Designing a minibinder for the helical face of a DUF305 protein

The chemical problem at this site was to cover greasy patches without stranding the polar groups between them. The target, a DUF305 domain-containing protein from Actinomycetota (possibly just one domain of it), presented helices on which isoleucines, an alanine and a tyrosine lay among amides, an aspartate and lysines.

Target sequence: MFAQSMIPHHQQAIDMSNMAVKNSSSPEVKKLAKGIIAAQGKEIAQLKYWLTASKSSMTMGHDMGMGGMLTKNELAALKKLKGGKIDTAFLQAMIAHHEGALEMVAMLNGSKNSEAKKIATDILKGQSAEINLMKKLLAKNK

Starting binder, 94 residues: SGESEEERRRRILDKAFAIAGVATVMKQYGEDYEEAIYELELSDDDLYAVVDVLVGMGHPPAVPLLEIFRDLLRRFPGLREAVRLADDFIRRHQ

Folding the sequences together gives this model.
């Protein structure tokens, strides 16, 4: 269940970041967005591999919650922004989006599956670091 | 002893996931992201090791990754043997 929820969550982060790569005028925001795309893509590959390689059934009980997800309308609005407007909107939206992922990871606390623990730890570490960078960029641009 | 071999396998799988992620995004959003592959600083030995590890895993998890790798590796002349190994494995497990 965790991987099934986290994969679409990560895919939305890639889609949002692609909009920033295309529409931002800030080299720093573009570089950050490209880094997020690479990290999220790697994590999706890990999650898909884990789903296939794991012989354990996914637990019953669906939906782990998908905090920080943008609706279709919110994504469409983000896609239309350019320059400084997309920079601010993207950073604010992506911070909230990443915080949702950390909440999903926290729900795996106490898991005995070693692969799930490793993937969760990697996500926690990488996305926490990205949140810190995004907060710095937001603060720098008054 | 076994920790060292296990650590090597994990490191190679980590590279495989990174490569697969970038290749998937390139396919989805175009070649603006090709630079990300070069930032992984992969050698020919690394690419052969990835194919070898994936082939050694066998089975369903390796086939989707090897398909991505095969398509990517064809863009880099000099990796013909890695492409052949991937093709051979994919064909055997269809």
């Amino acid at each position: 269940m965790f991987a099934q929820s986290m994969i679409p969550h990560h895919q939305q982060a890639i889609d949002m970041s692609n909009m920033a790569v295309k529409n931002s005028s800030s080299p720093e925001v573009k570089k950050l967005a490209k880094g997020i795309i690479a990290a999220q893509g790697k994590e999706i590959a890990q999650l898909k591999y884990w789903l296939t390689a794991s012989k354990s059934s996914m637990t019953m009980g669906h939906d782990m919650g998908m905090g920080g997800m943008l609706t279709k309308n919110e994504l469409a609005a983000l896609k239309k922004l350019k320059g400084g407007k997309i920079d601010t909107a993207f950073l604010q939206a992506m911070i909230a989006h990443h915080e949702g992922a950390l909440e999903m990871v926290a729900m795996l606390n106490g898991s005995k599956n070693s692969e799930a623990k490793k993937i969760a730890t990697d996500i926690l570490k990488g996305q926490s670091a990205e949140i810190n960078l995004m907060k710095k960029l937001l603060a720098k641009n008054k | 002893s076994g920790e060292s071999e296990e650590e090597r396998r994990r490191r190679i799988l980590d590279k495989a996931f990174a490569i697969a992620g970038v290749a998937t995004v390139m396919k989805q959003y175009g070649e603006d992201y090709e630079e990300a592959i070069y930032e992984l600083e992969l050698s020919d030995d690394d690419l052969y090791a990835v194919v070898d590890v994936l082939v050694g895993m066998g089975h369903p998890p390796a086939v989707p990754l090897l398909e991505i790798f095969r398509d990517l590796l064809r863009r880099f002349p000099g990796l013909r043997e890695a492409v052949r190994l991937a093709d051979d494995f994919i064909r055997r497990h269809q």

All structures were computed, as was every verdict on whether binding rose, fell or held; nothing was measured.

The binder's first helix made most of the initial contacts. Its Phe17 rested on target Ala45, Gln46 and Tyr49, its Asp14 and Ala18 on Lys42, and its Val25 on Ile14 and Ile37. Binder Gln28 and Tyr29 hydrogen-bonded to target Gln11 and Asp15, respectively. Each mutant was compared with the baseline, the best design up to that point, and all edits refer to the binder.

With R10A, F17L and P61E, predicted binding suffered badly. The mutant could not be placed reliably on the target. Binder Phe17 and Pro61 had both leaned on target Tyr49, so losing that cover may have outweighed any relief from taking binder Arg10 away from the like-charged target Lys118.

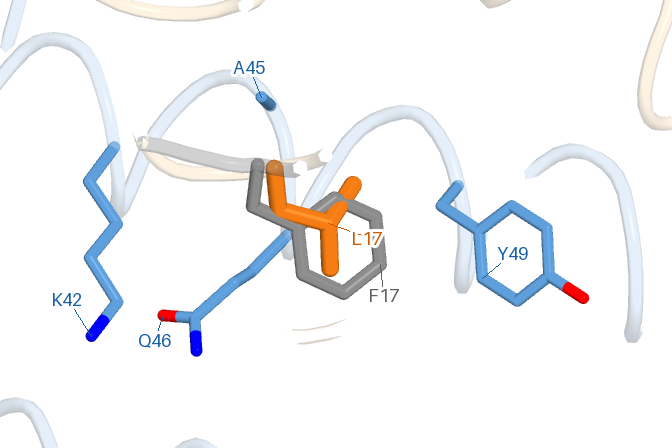
F17L beside target Lys42, Ala45, Gln46 and Tyr49, with the old side chain gray, the new one orange and target residues blue. Only one of the repeated predictions is pictured each time, with dashes for its possible hydrogen bonds; the description keeps to bonds found in a majority of the models.

Predicted affinity after A23L, H59E and L73A improved, and this became the baseline. Binder positions 23 and 73 had no consistent target contact before or after, while the new loop residue Glu59 only grazed target Tyr49. These contacts did not explain the gain.

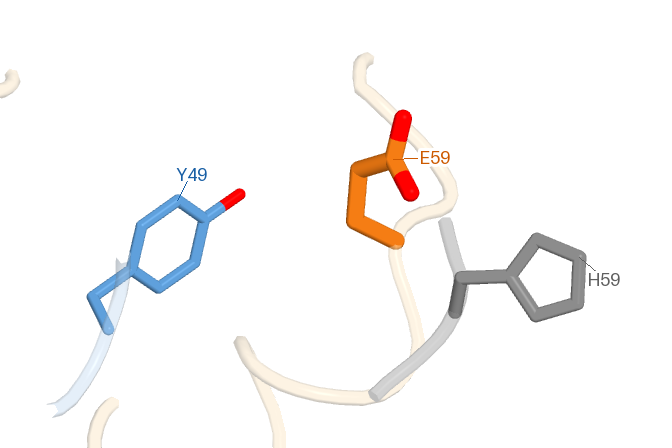
H59E near target Tyr49, with the old binder superposed on the new pose.

The D14Y, F17N, Y29N mutant was predicted to bind far less strongly than the baseline. No dependable pose emerged. The edits removed binder Asp14's salt bridge to target Lys42 and replaced two contacting rings with short amides, which probably could not cover the same surface.

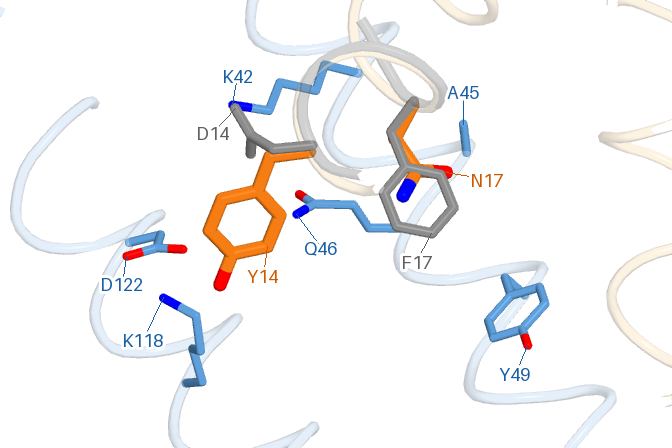
D14Y and F17N overlaid on the earlier pose, with target Lys42, Ala45, Gln46 and Tyr49 among the residues drawn.

Once Y29E and L65F were introduced, the modelled interaction weakened sharply. Binder Glu29 hydrogen-bonded to target Asn18 and paired with Lys22, but gave up the tyrosine's bond to Asp15, an unwelcoming neighbor for another carboxylate. In the fourth helix, binder Phe65 kept the leucine's contact with target Tyr49 and added Ala45. Fresh contacts evidently did not guarantee a better interface.

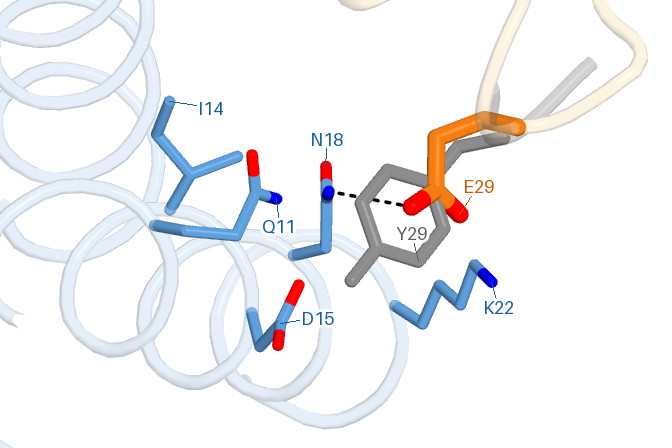
Y29E among target Gln11, Ile14, Asp15, Asn18 and Lys22.

For Q28L and Y29K, computed binding fell steeply. The model found no convincing placement. Leucine could not replace binder Gln28's hydrogen bond to target Gln11, and although lysine might seem a natural partner for target Asp15, it lacked the flat ring that had lain against Asp15 and Asn18.

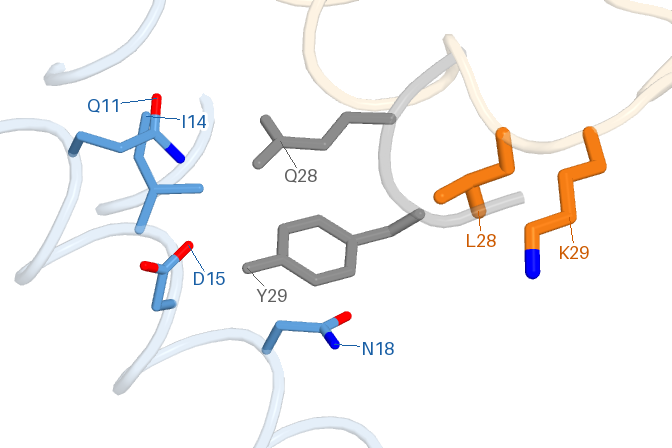
Q28L and Y29K overlaid on the earlier pose, near target Gln11, Ile14, Asp15 and Asn18.

Expected affinity after K27L and D46E rose, and both edits joined the baseline. Neither position, in the binder's first and third helices, touched the target consistently, but the pose shifted. Binder Pro61 left target Tyr49, Thr52 and Ala53, while binder Asp52 and Val53 settled against Tyr49, with Asp52 also forming a hydrogen bond. The benefit may have come indirectly, through this reseating.

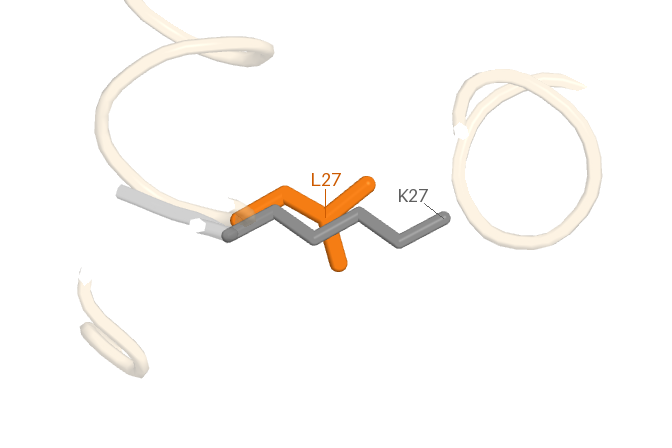
K27L, with no target residue close enough to draw.

The R10F, D52L, E59S mutant was predicted to bind much more weakly than the baseline. Its pose was unresolved. Binder Arg10 had no stable contact by then, but Asp52 hydrogen-bonded to target Tyr49, and Glu59 had come to form a salt bridge with target Lys48. Removing both carboxylates plausibly loosened this end of the interface.

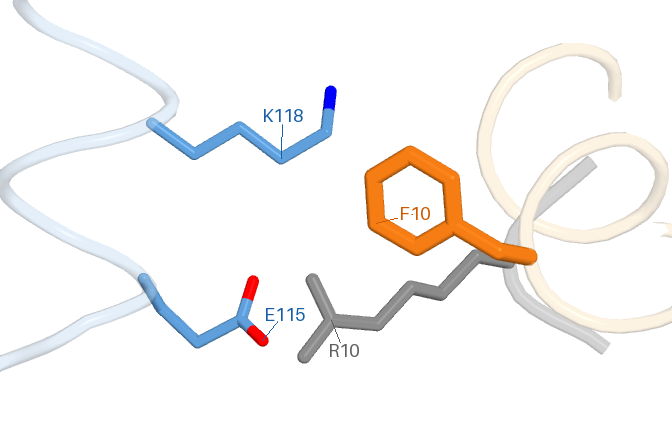
R10F overlaid on the earlier pose, near target Glu115 and Lys118.

Once Q28Y, Y29L and M57L were in place, the computed interaction was far weaker. Binder Tyr28 took over the hydrogen bond to target Asp15 but only packed against Gln11, and Leu29 kept just the Asn18 contact. In the third helix, binder Leu57 stayed on target Ala45, traded Lys48 for Tyr49 and made a backbone hydrogen bond to Thr52. Binder Val25 also lost target Ile37. One tyrosine apparently could not do the work of the original polar pair, though the other changes may have contributed.

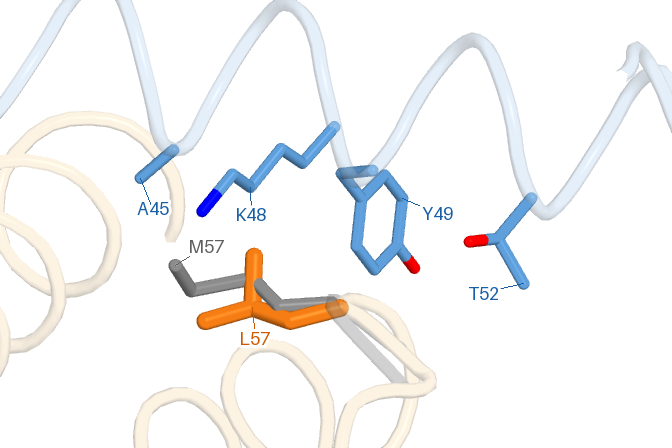
M57L beside target Ala45, Lys48, Tyr49 and Thr52.

With L13D, A18M and D52E, predicted binding dropped heavily. No trustworthy complex was obtained. Binder Leu13 had no regular target contact, so an aspartate there may have disturbed the binder itself. Methionine may have fitted poorly where Ala18 met target Lys42, and Glu52 kept its charge but perhaps overshot target Tyr49.

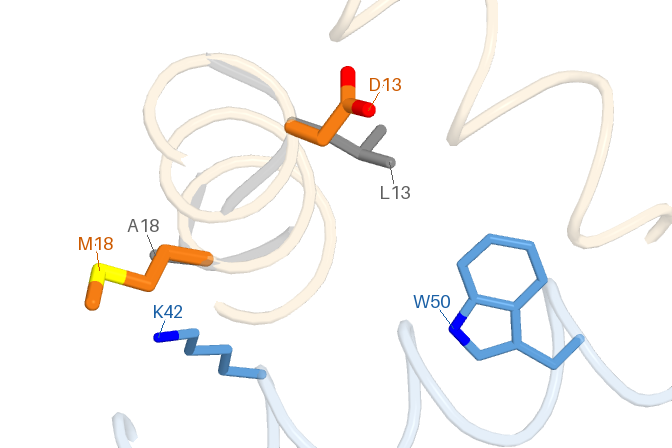
L13D and A18M overlaid on the earlier pose, near target Lys42 and Trp50.

Modelled affinity after Y29S and D52L was greatly reduced. There was no reliable pose to inspect. Serine retained a hydroxyl but probably lacked the reach to target Asp15, and leucine could not hydrogen-bond to target Tyr49, so both ends of the interface stood to lose an anchor.

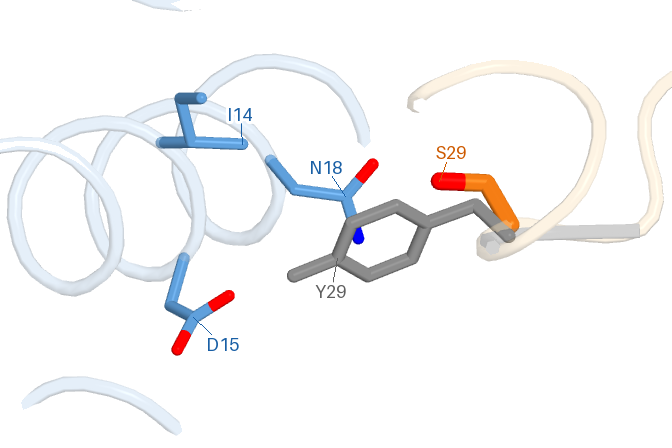
Y29S overlaid on the earlier pose, near target Ile14, Asp15 and Asn18.

The F17L, E31F mutant was expected to bind far less tightly than the baseline. Binder Leu17 still touched target Ala45 and Gln46, but no longer reached Tyr49 and Trp50 as the phenylalanine had. Binder Phe31, in a loop, merely brushed target Asn18, and Tyr29 picked up target Ile14. The lost aromatic packing seemed the likeliest cause.

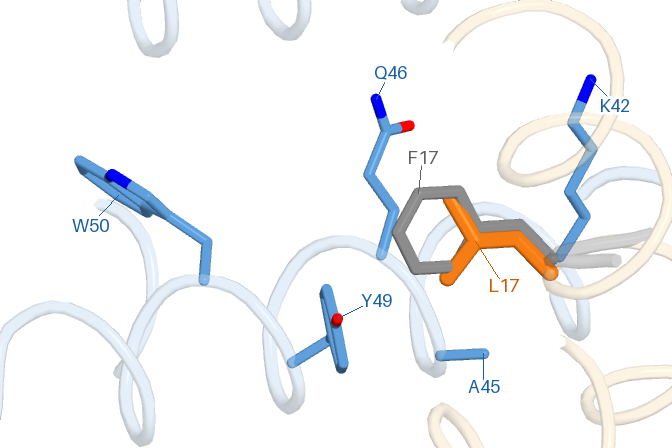
F17L among target Lys42, Ala45, Gln46, Tyr49 and Trp50.

Once R10E, D14E and D52V were introduced, the predicted interaction weakened greatly. The binder had no well-defined position. Glu14 preserved the charge that had paired with target Lys42, though perhaps not the geometry, and Val52 could not bond to the hydroxyl of target Tyr49. Any attraction between binder Glu10 and target Lys118 did not rescue the combination.

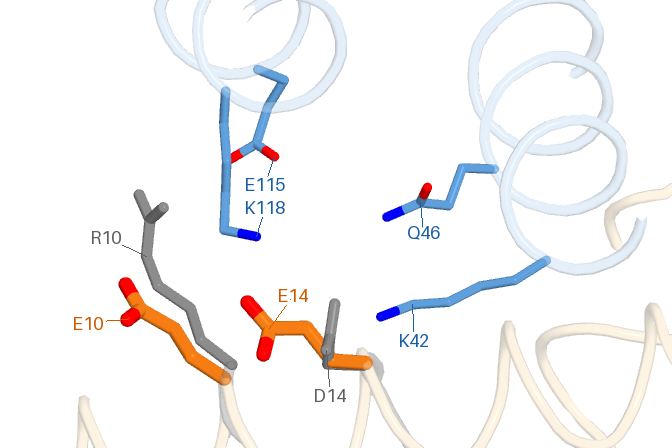
R10E and D14E overlaid on the earlier pose, near target Lys42, Gln46, Glu115 and Lys118.

With V22T, P61E and F76Y, computed binding improved, and the baseline took up all three. Binder Thr22 dropped the valine's contact with target Ala38, and positions 61 and 76 had no lasting contact either way, so the contacts left the gain unexplained. P61E had earlier been part of a poor mutant, but with different companions and while the proline still sat on the target.

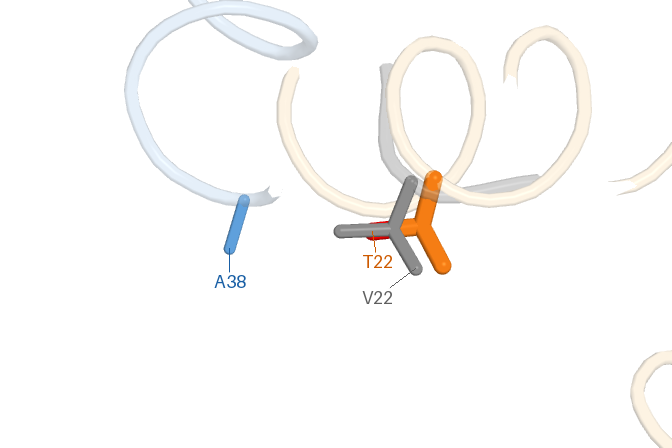
V22T near target Ala38.

Predicted affinity after D14G, F17I and Y29W was much lower. The pose was too uncertain to interpret. Glycine removed the salt bridge to target Lys42 and tends to destabilize helices, isoleucine offered no ring to target Tyr49, and tryptophan lacked the hydroxyl for target Asp15.

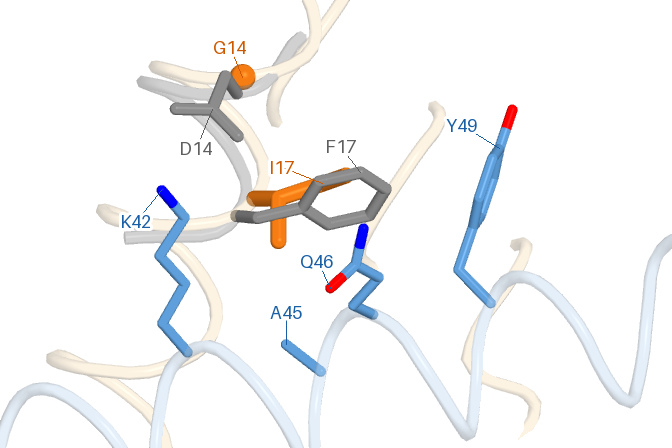
D14G and F17I near target Lys42, Ala45, Gln46 and Tyr49.

The V25P, Y29W mutant was modelled as binding far less strongly than the baseline. Binder Trp29 lay against target Asp15 and Asn18 without the hydrogen bond. Binder Pro25 touched target Ile14 and Ile37, but proline probably strained the helix. The pose moved too: binder Phe17 exchanged target Lys42 for Trp50, and binder Met57 and Glu61 displaced Asp52 from target Tyr49.

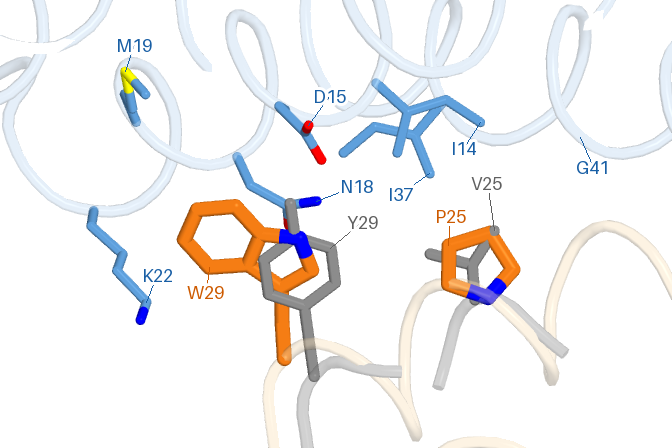
V25P and Y29W, with target Ile14, Asp15, Asn18 and Ile37 among the residues drawn.

Once A18Q and V25I were introduced, the predicted interaction persisted about unaltered, and the baseline stayed. Binder Gln18 remained against target Lys42 and added a hydrogen bond to the backbone of Ala38. Binder Ile25 extended from target Ile14 to Ile37 and Gly41, while Phe17 lost Lys42. Both positions seemed to have room for these larger side chains, without net benefit.

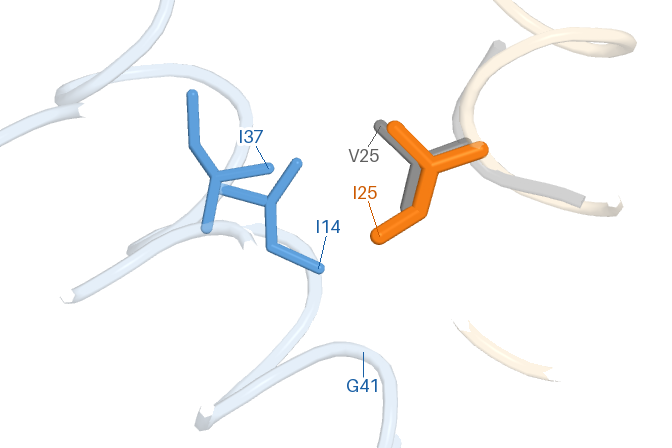
V25I against target Ile14, Ile37 and Gly41.

The best design overall carried V22T, A23L, K27L, D46E, H59E, P61E, L73A and F76Y. It had a confidently modelled interface and was predicted to bind far better than the start.

Final binder: SGESEEERRRRILDKAFAIAGTLTVMLQYGEDYEEAIYELELSDDELYAVVDVLVGMGEPEAVPLLEIFRDLARRYPGLREAVRLADDFIRRHQ

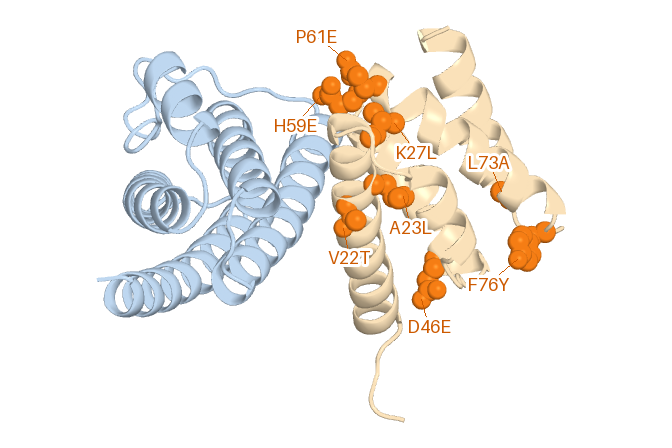
The final complex, with the target pale blue, the binder pale orange and side chains that differ from the start as orange spheres.

Since edits always came in groups, the preferences at single positions remained inferences. On the binder's first helix, the predictions favored aromatic Phe17 over target Ala45, Gln46 and Tyr49, Tyr29 with both ring and hydroxyl at target Asn18 and Asp15, an amide at 28 for target Gln11, and a short acid at 14 for target Lys42. Valine or isoleucine at 25 suited target Ile14, and alanine or glutamine served at 18. Further along, they favored binder Asp52 and Val53 against target Tyr49, Met57 against Ala45 and Lys48, and Glu59 paired with Lys48.

The predicted gains came from edits mostly outside these contacts. The things to avoid were shrinking either key ring, putting proline or glycine into the first helix, and trading established hydrogen bonds and salt bridges for hydrophobic bulk.